Client: The target is a MoaD/ThiS family protein: MQIEVSIPSMLRDCTKGKVKFPLEAQMLDEAISQIIIDYPLLRVHLYTESGELRKHVLIFYNDESIAWLERLDIPLQAGDRIMVFQAVSGG

The starting antibody Fv is: VH: QVQLKESGPGLVAPSQSLSITCTVSGFSLTDYSVHWVRQPPGKGLEWLGIIFYRGKKIYDSALMSRLSISKDNSKSQVFLKMNSLQSTDTAMYYCASSKHIRSMRPDYWGQGTLVTVSA VL: DVLMTQTPLSLPVSLGDQASISCRSSQIYDDELVKLILEWYLQKPGQSPKLLIYKLSKLESGVPDRFSGSGSGTDFTLKISGVEAEDLGVYYCFQKVHDSPTFGGGTQLEIK

In silico complex, binder last:
Amino acid sequence: MQIEVSIPSMLRDCTKGKVKFPLEAQMLDEAISQIIIDYPLLRVHLYTESGELRKHVLIFYNDESIAWLERLDIPLQAGDRIMVFQAVSGG
Amino acid sequence: QVQLKESGPGLVAPSQSLSITCTVSGFSLTDYSVHWVRQPPGKGLEWLGIIFYRGKKIYDSALMSRLSISKDNSKSQVFLKMNSLQSTDTAMYYCASSKHIRSMRPDYWGQGTLVTVSA
Amino acid sequence: DVLMTQTPLSLPVSLGDQASISCRSSQIYDDELVKLILEWYLQKPGQSPKLLIYKLSKLESGVPDRFSGSGSGTDFTLKISGVEAEDLGVYYCFQKVHDSPTFGGGTQLEIK
């Protein structure tokens, strides 16, 4: 399935200047891993050295945070979106 | 038609446990997630937790040590249990579900059931 | 945890007035993120809450177009153009991220 991925604009140097790009994957968990395989410079910004998602990083599948999904081995559909966000602290 | 109805004990003594049942109709608990929200008298809404359509649970971090959500899909019932009750747990208790299959938005709300914690 | 602060706590208006209710988050949200997580609820006297606005600005089915939602960063606004008697009640903003979904403290709309 071809889906659309978006990343924070602050990280566009990690994706060759692309804020949005297509990705080919069959399952959601595969797609999340494939983003890092395709753009390895993202890893240090999204994940800790132990491989856990950084606390300020959010990943949405369509309209829902993946933290609110019961499982990630979900078949993708054409036109699905994965959106990566960074929470920014401020006043 | 989607309906949710809460049924609780009314009056409960401090230090005891609260059990509330949310009976749903018009949809299947295998397809829809259910939130619990409470409202102390004269105060605002407080989100308590959710049970997902496949049984995963997320609780408010401040209450998670005292709070348990479960369900029985075949009876169309969702259960809220809260231990170690105090007077500050006096509130109207609501269950709520999404309007759309597998959505996490609390679109449809029950009427609520008042629980009073008093000696 | 994210704190959602609503102002004013009480808003007295005359029928037909424009009303504006603010919700401020303790966290700055990305503009696309807020379009996924920010909602507004109305609780009329003696009733359970009902969804008015989801995805920052989208009206729930059956909600009149005199209601609108907007905002960015930390500041979000619900507006009512031409307040009617049935609009009376308490308005809550709500954010849902994976940590702790949070309601604002509420704004009571009162008819003068």

Where is the site?

Consultant: It spans target strand residues Leu58, Phe60, Met83 and Phe85, the loop from Asn62 to Glu70, and the tail ending at Gly90. All structures and binding effects here are computed, not measured. Numbering runs sequentially along each chain. Residues marked heavy or light are the antibody's, and the rest are the target's.

Client: How would binding shift if the antibody took on heavy K56M, light Q27L and light K96H?

Consultant: It would likely weaken. Heavy Lys56, in CDR-H2, hydrogen-bonds to the backbone of Ala67 and Leu69, which methionine's side chain cannot do. Light His96, in CDR-L3, loses lysine's salt bridge to Glu64. Either loss could matter, while light 27 only brushes the tail before and after.

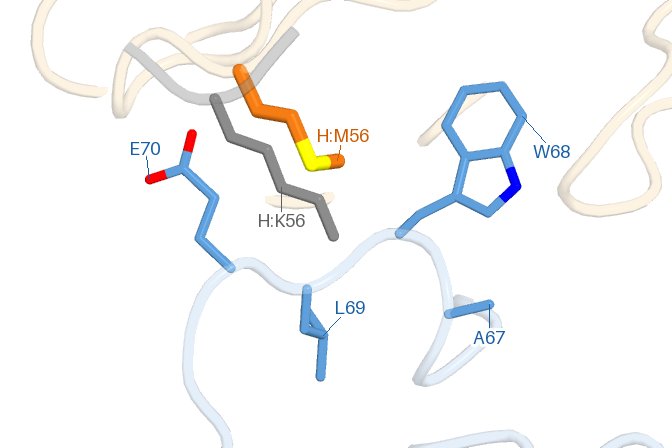
Heavy K56M near Ala67, Leu69 and Glu70, with the old side chain gray, the new orange and target residues blue. Dashes in these pictures mark polar contacts in a single prediction; the discussion ignores those that don't recur across predictions.

Client: Do light V34S, K96R and D99P weaken binding?

Consultant: No, predicted binding looks about the same. Light Arg96 keeps the Glu64 salt bridge and adds contact with Trp68, while light Pro99 settles against Ala67 and Trp68. Light 34 stays off the target. Heavy Lys56 loses its bond to Ala67, perhaps offsetting the gains.

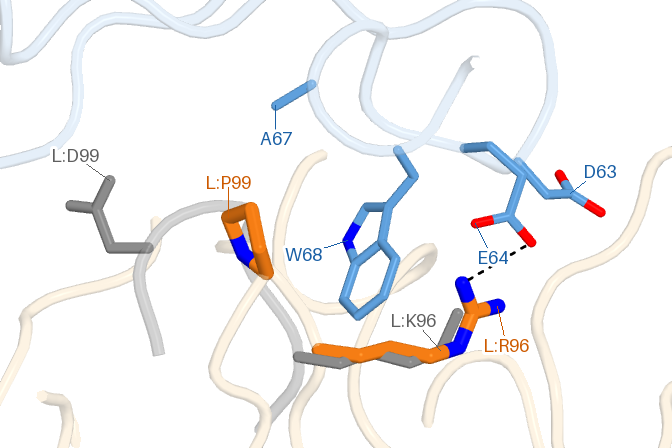
Light K96R and D99P beside Glu64, Ala67 and Trp68.

Client: Would heavy K56R with light E32W and L33E tighten or loosen the grip?

Consultant: Loosen it sharply, by prediction, leaving no reliable pose. In the running best, CDR-L1 rests light Glu32 on Phe85 and light Leu33 on Leu58, Phe60 and Phe85. Putting a charge on that greasy patch is a plausible cause, though not an isolated one.

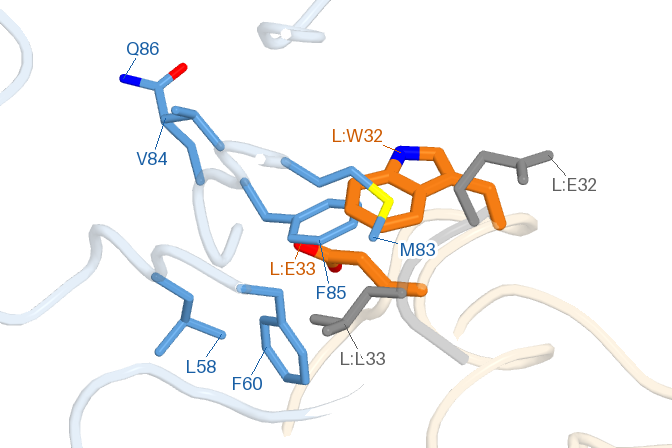
Light E32W and L33E, laid onto the earlier pose, near Leu58, Phe60 and Phe85.

Client: Quick sanity check on heavy I58L with light V34S and P101G: gain, loss, or wash?

Consultant: A predicted gain, so this becomes the running best. Heavy Leu58 lies against Trp68 as isoleucine does, light Gly101 mostly gives up proline's contact there, and light Ser34 stays clear. Elsewhere, light Ser26 gains a backbone hydrogen bond with Gly90, light Ile28 meets Ser89, and light Tyr29 meets Ala87. That closer hold on the tail may explain the gain.

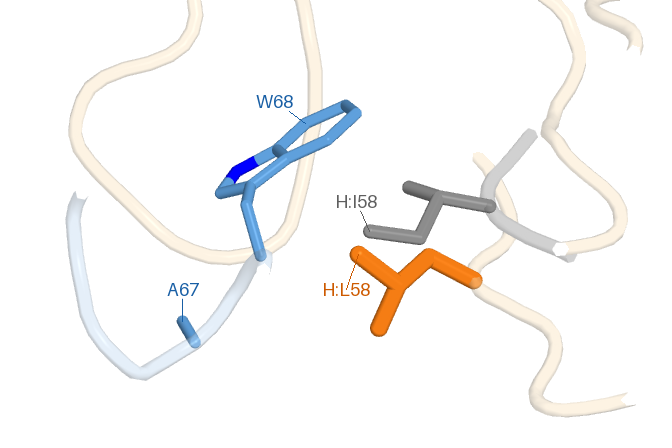
Heavy I58L beside Ala67 and Trp68.

Client: How would binding shift with heavy R105L, light K35E and light K96R?

Consultant: It would probably not shift. Neither heavy 105 nor light 35 touches the target steadily, before or after. In this running best, light Lys96 already reaches both Glu64 and Trp68, and arginine simply repeats those contacts.

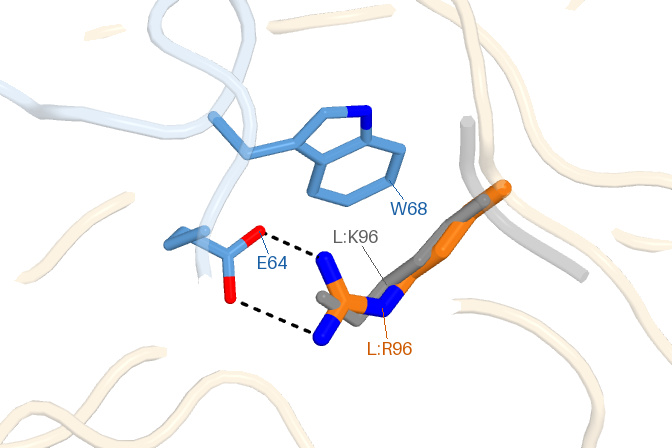
Light K96R with Glu64 and Trp68.

Client: Do heavy Y53F, light V97I and light G101L weaken binding?

Consultant: Yes, the predicted drop is large. Heavy Phe53 loses tyrosine's packing and backbone hydrogen bond at Glu70. Light Ile97 still touches Leu58 but lacks valine's backbone bond to Ser65. Light Leu101 finds no steady partner, and heavy Trp47 and Ile50 leave Trp68, suggesting the whole loop is held less snugly.

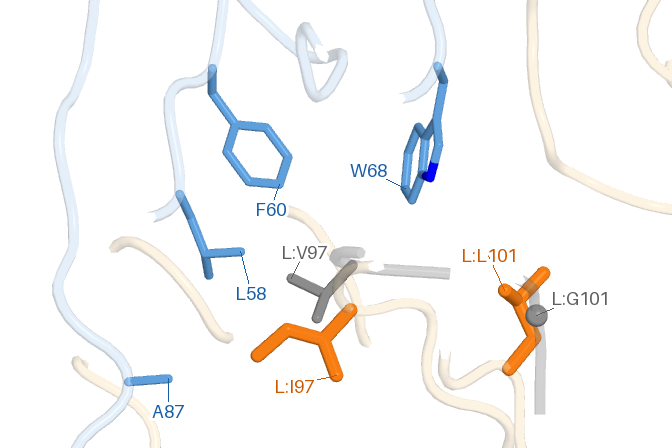
Light V97I and G101L near Leu58, Phe60 and Trp68.

Client: Would light I28V, D30F and V97T tighten or loosen the grip?

Consultant: Loosen it a lot, the predictions say. The shorter light Val28 keeps the backbone bond to Val88 but loses Ser89. Light Phe30 only grazes Phe85, where aspartate sits closely. Polar light Thr97 trades Leu58 and Ser65 for a backbone bond to Trp68. Thinner cover over the hydrophobic strands may be the cost.

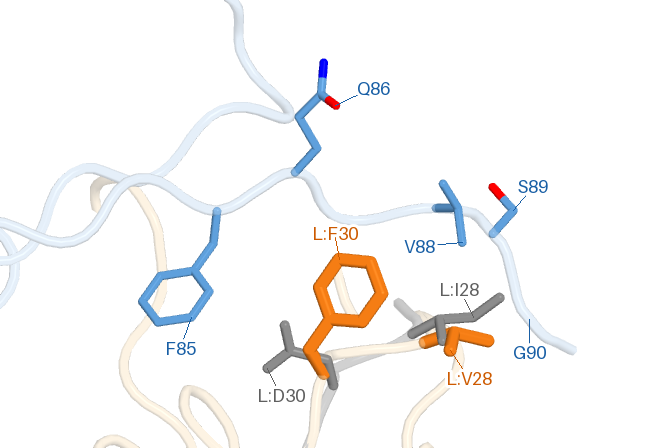
Light I28V and D30F near Phe85, Val88 and Ser89.

Client: Light L33R, L36Y and I37V: gain, loss, or wash?

Consultant: A large predicted loss. Light Arg33 leaves Leu58 and Phe60 and approaches the like-charged Arg81. Light Tyr36 keeps Asp63 but drops leucine's contacts with Phe60 and Phe85, while light Val37 still touches Phe60. The patch seems to suit compact, nonpolar side chains.

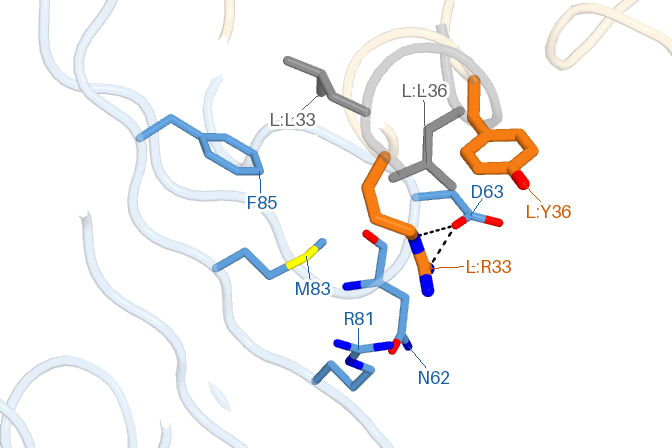
Light L33R and L36Y near Asp63, Arg81 and Phe85, with the old binder laid onto the new pose.

Client: What would heavy I50F, light E32F and light K55R do to binding?

Consultant: It would likely weaken greatly. Light Phe32 lies on Met83 and Phe85 but forfeits glutamate's salt bridge to Arg81. Light Arg55, in CDR-L2, preserves the bridge to Asp63. Heavy Phe50 still meets Trp68, yet its bulk may disturb CDR-H2, since heavy Tyr53 lets go of Glu70 and heavy Lys56 of Ala67.

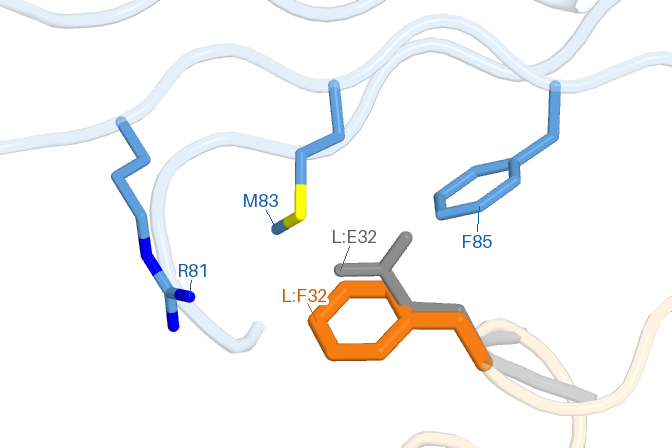
Light E32F beside Arg81, Met83 and Phe85.

Client: Do heavy Y53K, light D30E and light I37Y weaken binding?

Consultant: Yes, severely in the prediction. Heavy Lys53 scarcely reaches Glu70 despite the opposite charge, losing tyrosine's backbone bond. Light Tyr37 loses isoleucine's contact with Phe60, while light Glu30 stays on Phe85. The two lost contacts are the likelier causes.

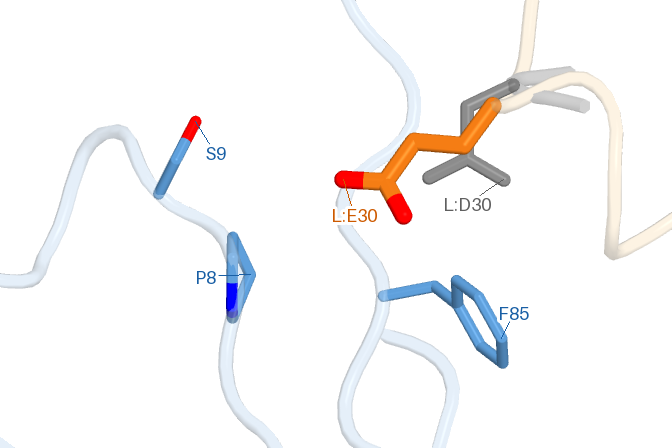
Light D30E near Pro8, Ser9 and Phe85.

Client: Would heavy G55Q, light E32Y and light L36M tighten or loosen the grip?

Consultant: Probably loosen it. Heavy Gln55 retains glycine's backbone bond to Glu70. Light Tyr32 adds Met83 but gives up the Arg81 salt bridge, and light Met36 slips off Phe85. Again, an aromatic ring at light 32 brings no evident benefit.

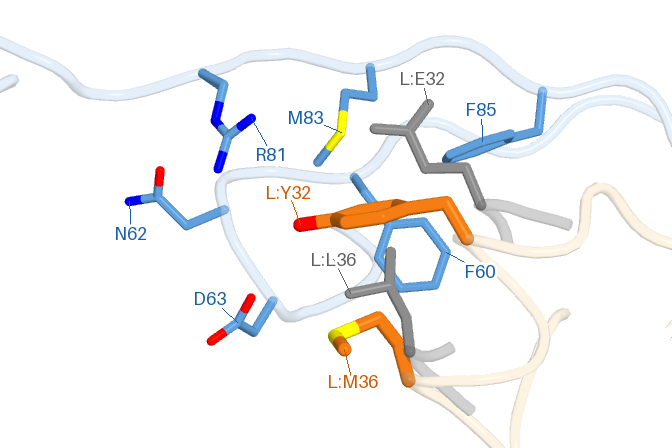
Light L36M and E32Y near Phe60, Arg81, Met83 and Phe85.

Client: Quick check on light Y29T, L36I and S100T: gain, loss, or wash?

Consultant: An expected loss. The smaller light Thr29 no longer reaches Ala87, and light Ile36 swaps Phe85 for Met83, so branching may matter even among similar side chains. Light 100 just skims Trp68 either way.

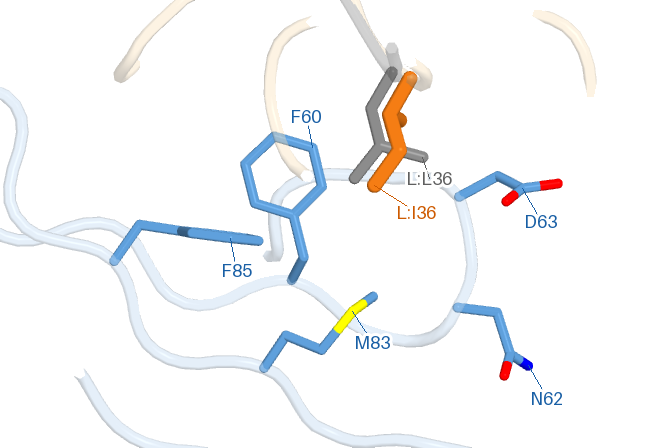
Light L36I among Phe60, Asp63, Met83 and Phe85.

Client: How would binding shift with light E32G, I37P and G101A?

Consultant: It would likely weaken. Light Gly32 has no side chain for Arg81 or Phe85, and light Pro37 only brushes Phe60. Light Ala101 gains packing on Trp68, but CDR-L1 appears to rearrange, making new contacts while losing those to Ser89 and the bond with Gly90.

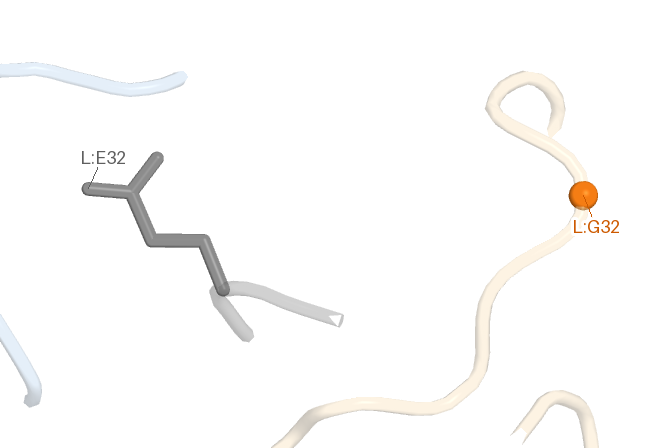
Light E32G, with the old binder laid onto the new pose and no target residue close enough to draw.

Client: Do heavy K56W, heavy M104H and light V97L weaken binding?

Consultant: Yes, they are predicted to. Heavy Trp56 stays on Glu70 but, like methionine, loses the bonds to Ala67 and Leu69. Light Leu97 keeps Leu58 and drops the Ser65 bond. Heavy His104, in CDR-H3, keeps Trp68 and adds Glu64, apparently too little to compensate.

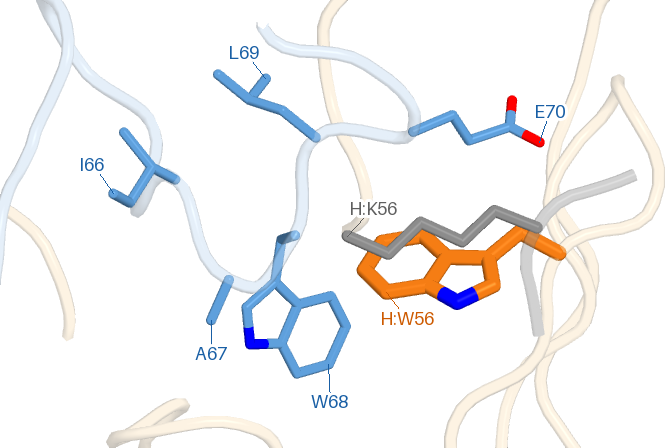
Heavy K56W beside Ala67, Leu69 and Glu70.

Client: Would heavy F52H, light Y29G and light I37Y tighten or loosen the grip?

Consultant: Likely loosen it drastically, and no trustworthy pose emerges. In the running best, heavy Phe52 covers Trp68, Leu69 and Glu70, light Tyr29 touches Ala87, and light Ile37 touches Phe60. All of those supports change together, so the blame cannot be divided.

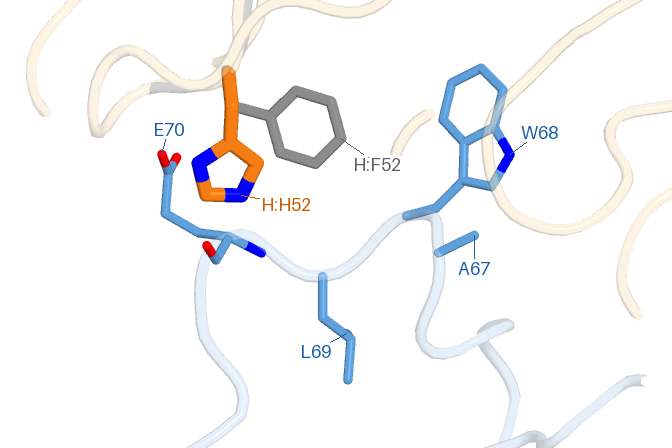
Heavy F52H, laid onto the earlier pose, near Trp68, Leu69 and Glu70.

Client: Heavy R54A, light D30P and light K96R: gain, loss, or wash?

Consultant: A predicted gain, and the new running best. Heavy Ala54 keeps the packing and backbone bond at Glu70 while removing a positive charge near Arg71. Light Pro30 stays on Phe85 and may stiffen its loop. Light Arg96 matches lysine's contacts and appears in the neutral rounds too, so the other two edits are likelier contributors.

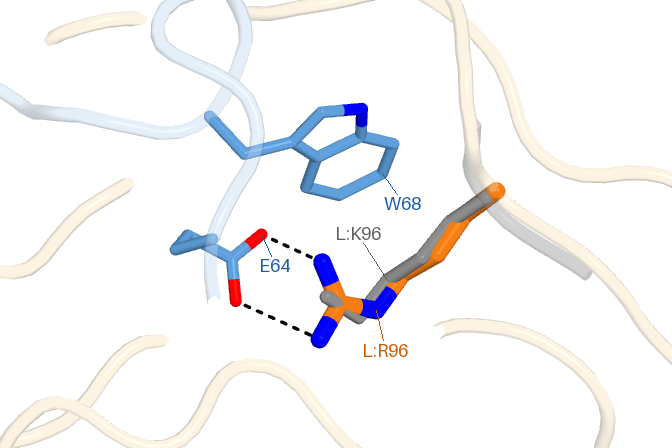
Light K96R against Glu64 and Trp68.

Client: How would binding shift with heavy A54L, light E60A and light D99P?

Consultant: It would likely weaken a great deal. Heavy Leu54 keeps alanine's Glu70 contacts, light 60 remains off the target, and light 99 stays peripheral. Light Gln27 and Tyr29 lose touch with the tail, but the edited residues' own contacts do not explain the drop.

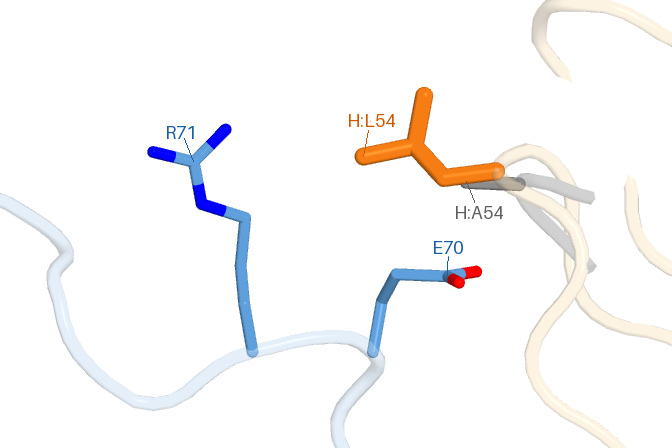
Heavy A54L beside Glu70 and Arg71.

Client: Which design comes out best overall?

Consultant: The one carrying heavy R54A and I58L with light D30P, V34S, K96R and P101G. It is predicted to bind far better than the start, with a confidently modelled interface: VH: QVQLKESGPGLVAPSQSLSITCTVSGFSLTDYSVHWVRQPPGKGLEWLGIIFYAGKKLYDSALMSRLSISKDNSKSQVFLKMNSLQSTDTAMYYCASSKHIRSMRPDYWGQGTLVTVSA VL: DVLMTQTPLSLPVSLGDQASISCRSSQIYPDELSKLILEWYLQKPGQSPKLLIYKLSKLESGVPDRFSGSGSGTDFTLKISGVEAEDLGVYYCFQRVHDSGTFGGGTQLEIK

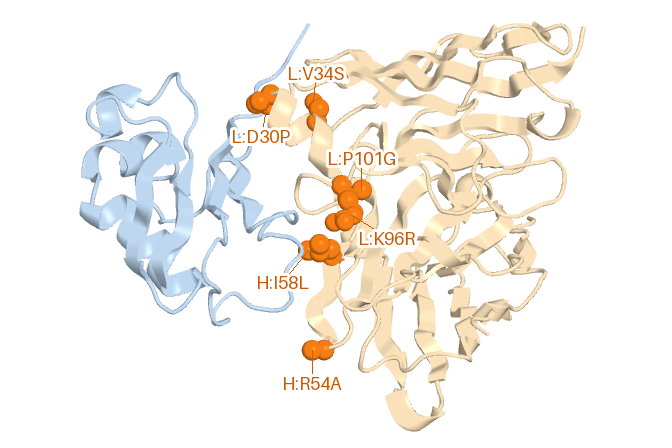
The final complex, target pale blue and binder pale orange, with side chains that differ from the start as orange spheres.

Client: So what does this target want from a binder?

Consultant: The predictions favor hydrophobic cover on two patches, though grouped edits make each preference an inference. Leu58, Phe60 and Phe85 take aliphatic side chains: light Leu33, Leu36, Ile37 and Val97. Trp68 takes heavy Ile50, Phe52, Leu58 and Met104.

Around these, the favored designs bind Glu70 through the backbone of heavy 53 to 56, keeping heavy Tyr53 and Lys56, with a small, uncharged heavy 54. They place positive charges at light 55 and 96 for Asp63 and Glu64, keep light Glu32 by Phe85, and hold the tail with light 26 to 29.

The predictions argue against charge at light 33, aromatic bulk at light 32, 36 or 37, and trading away hydrogen bonds or salt bridges for extra packing.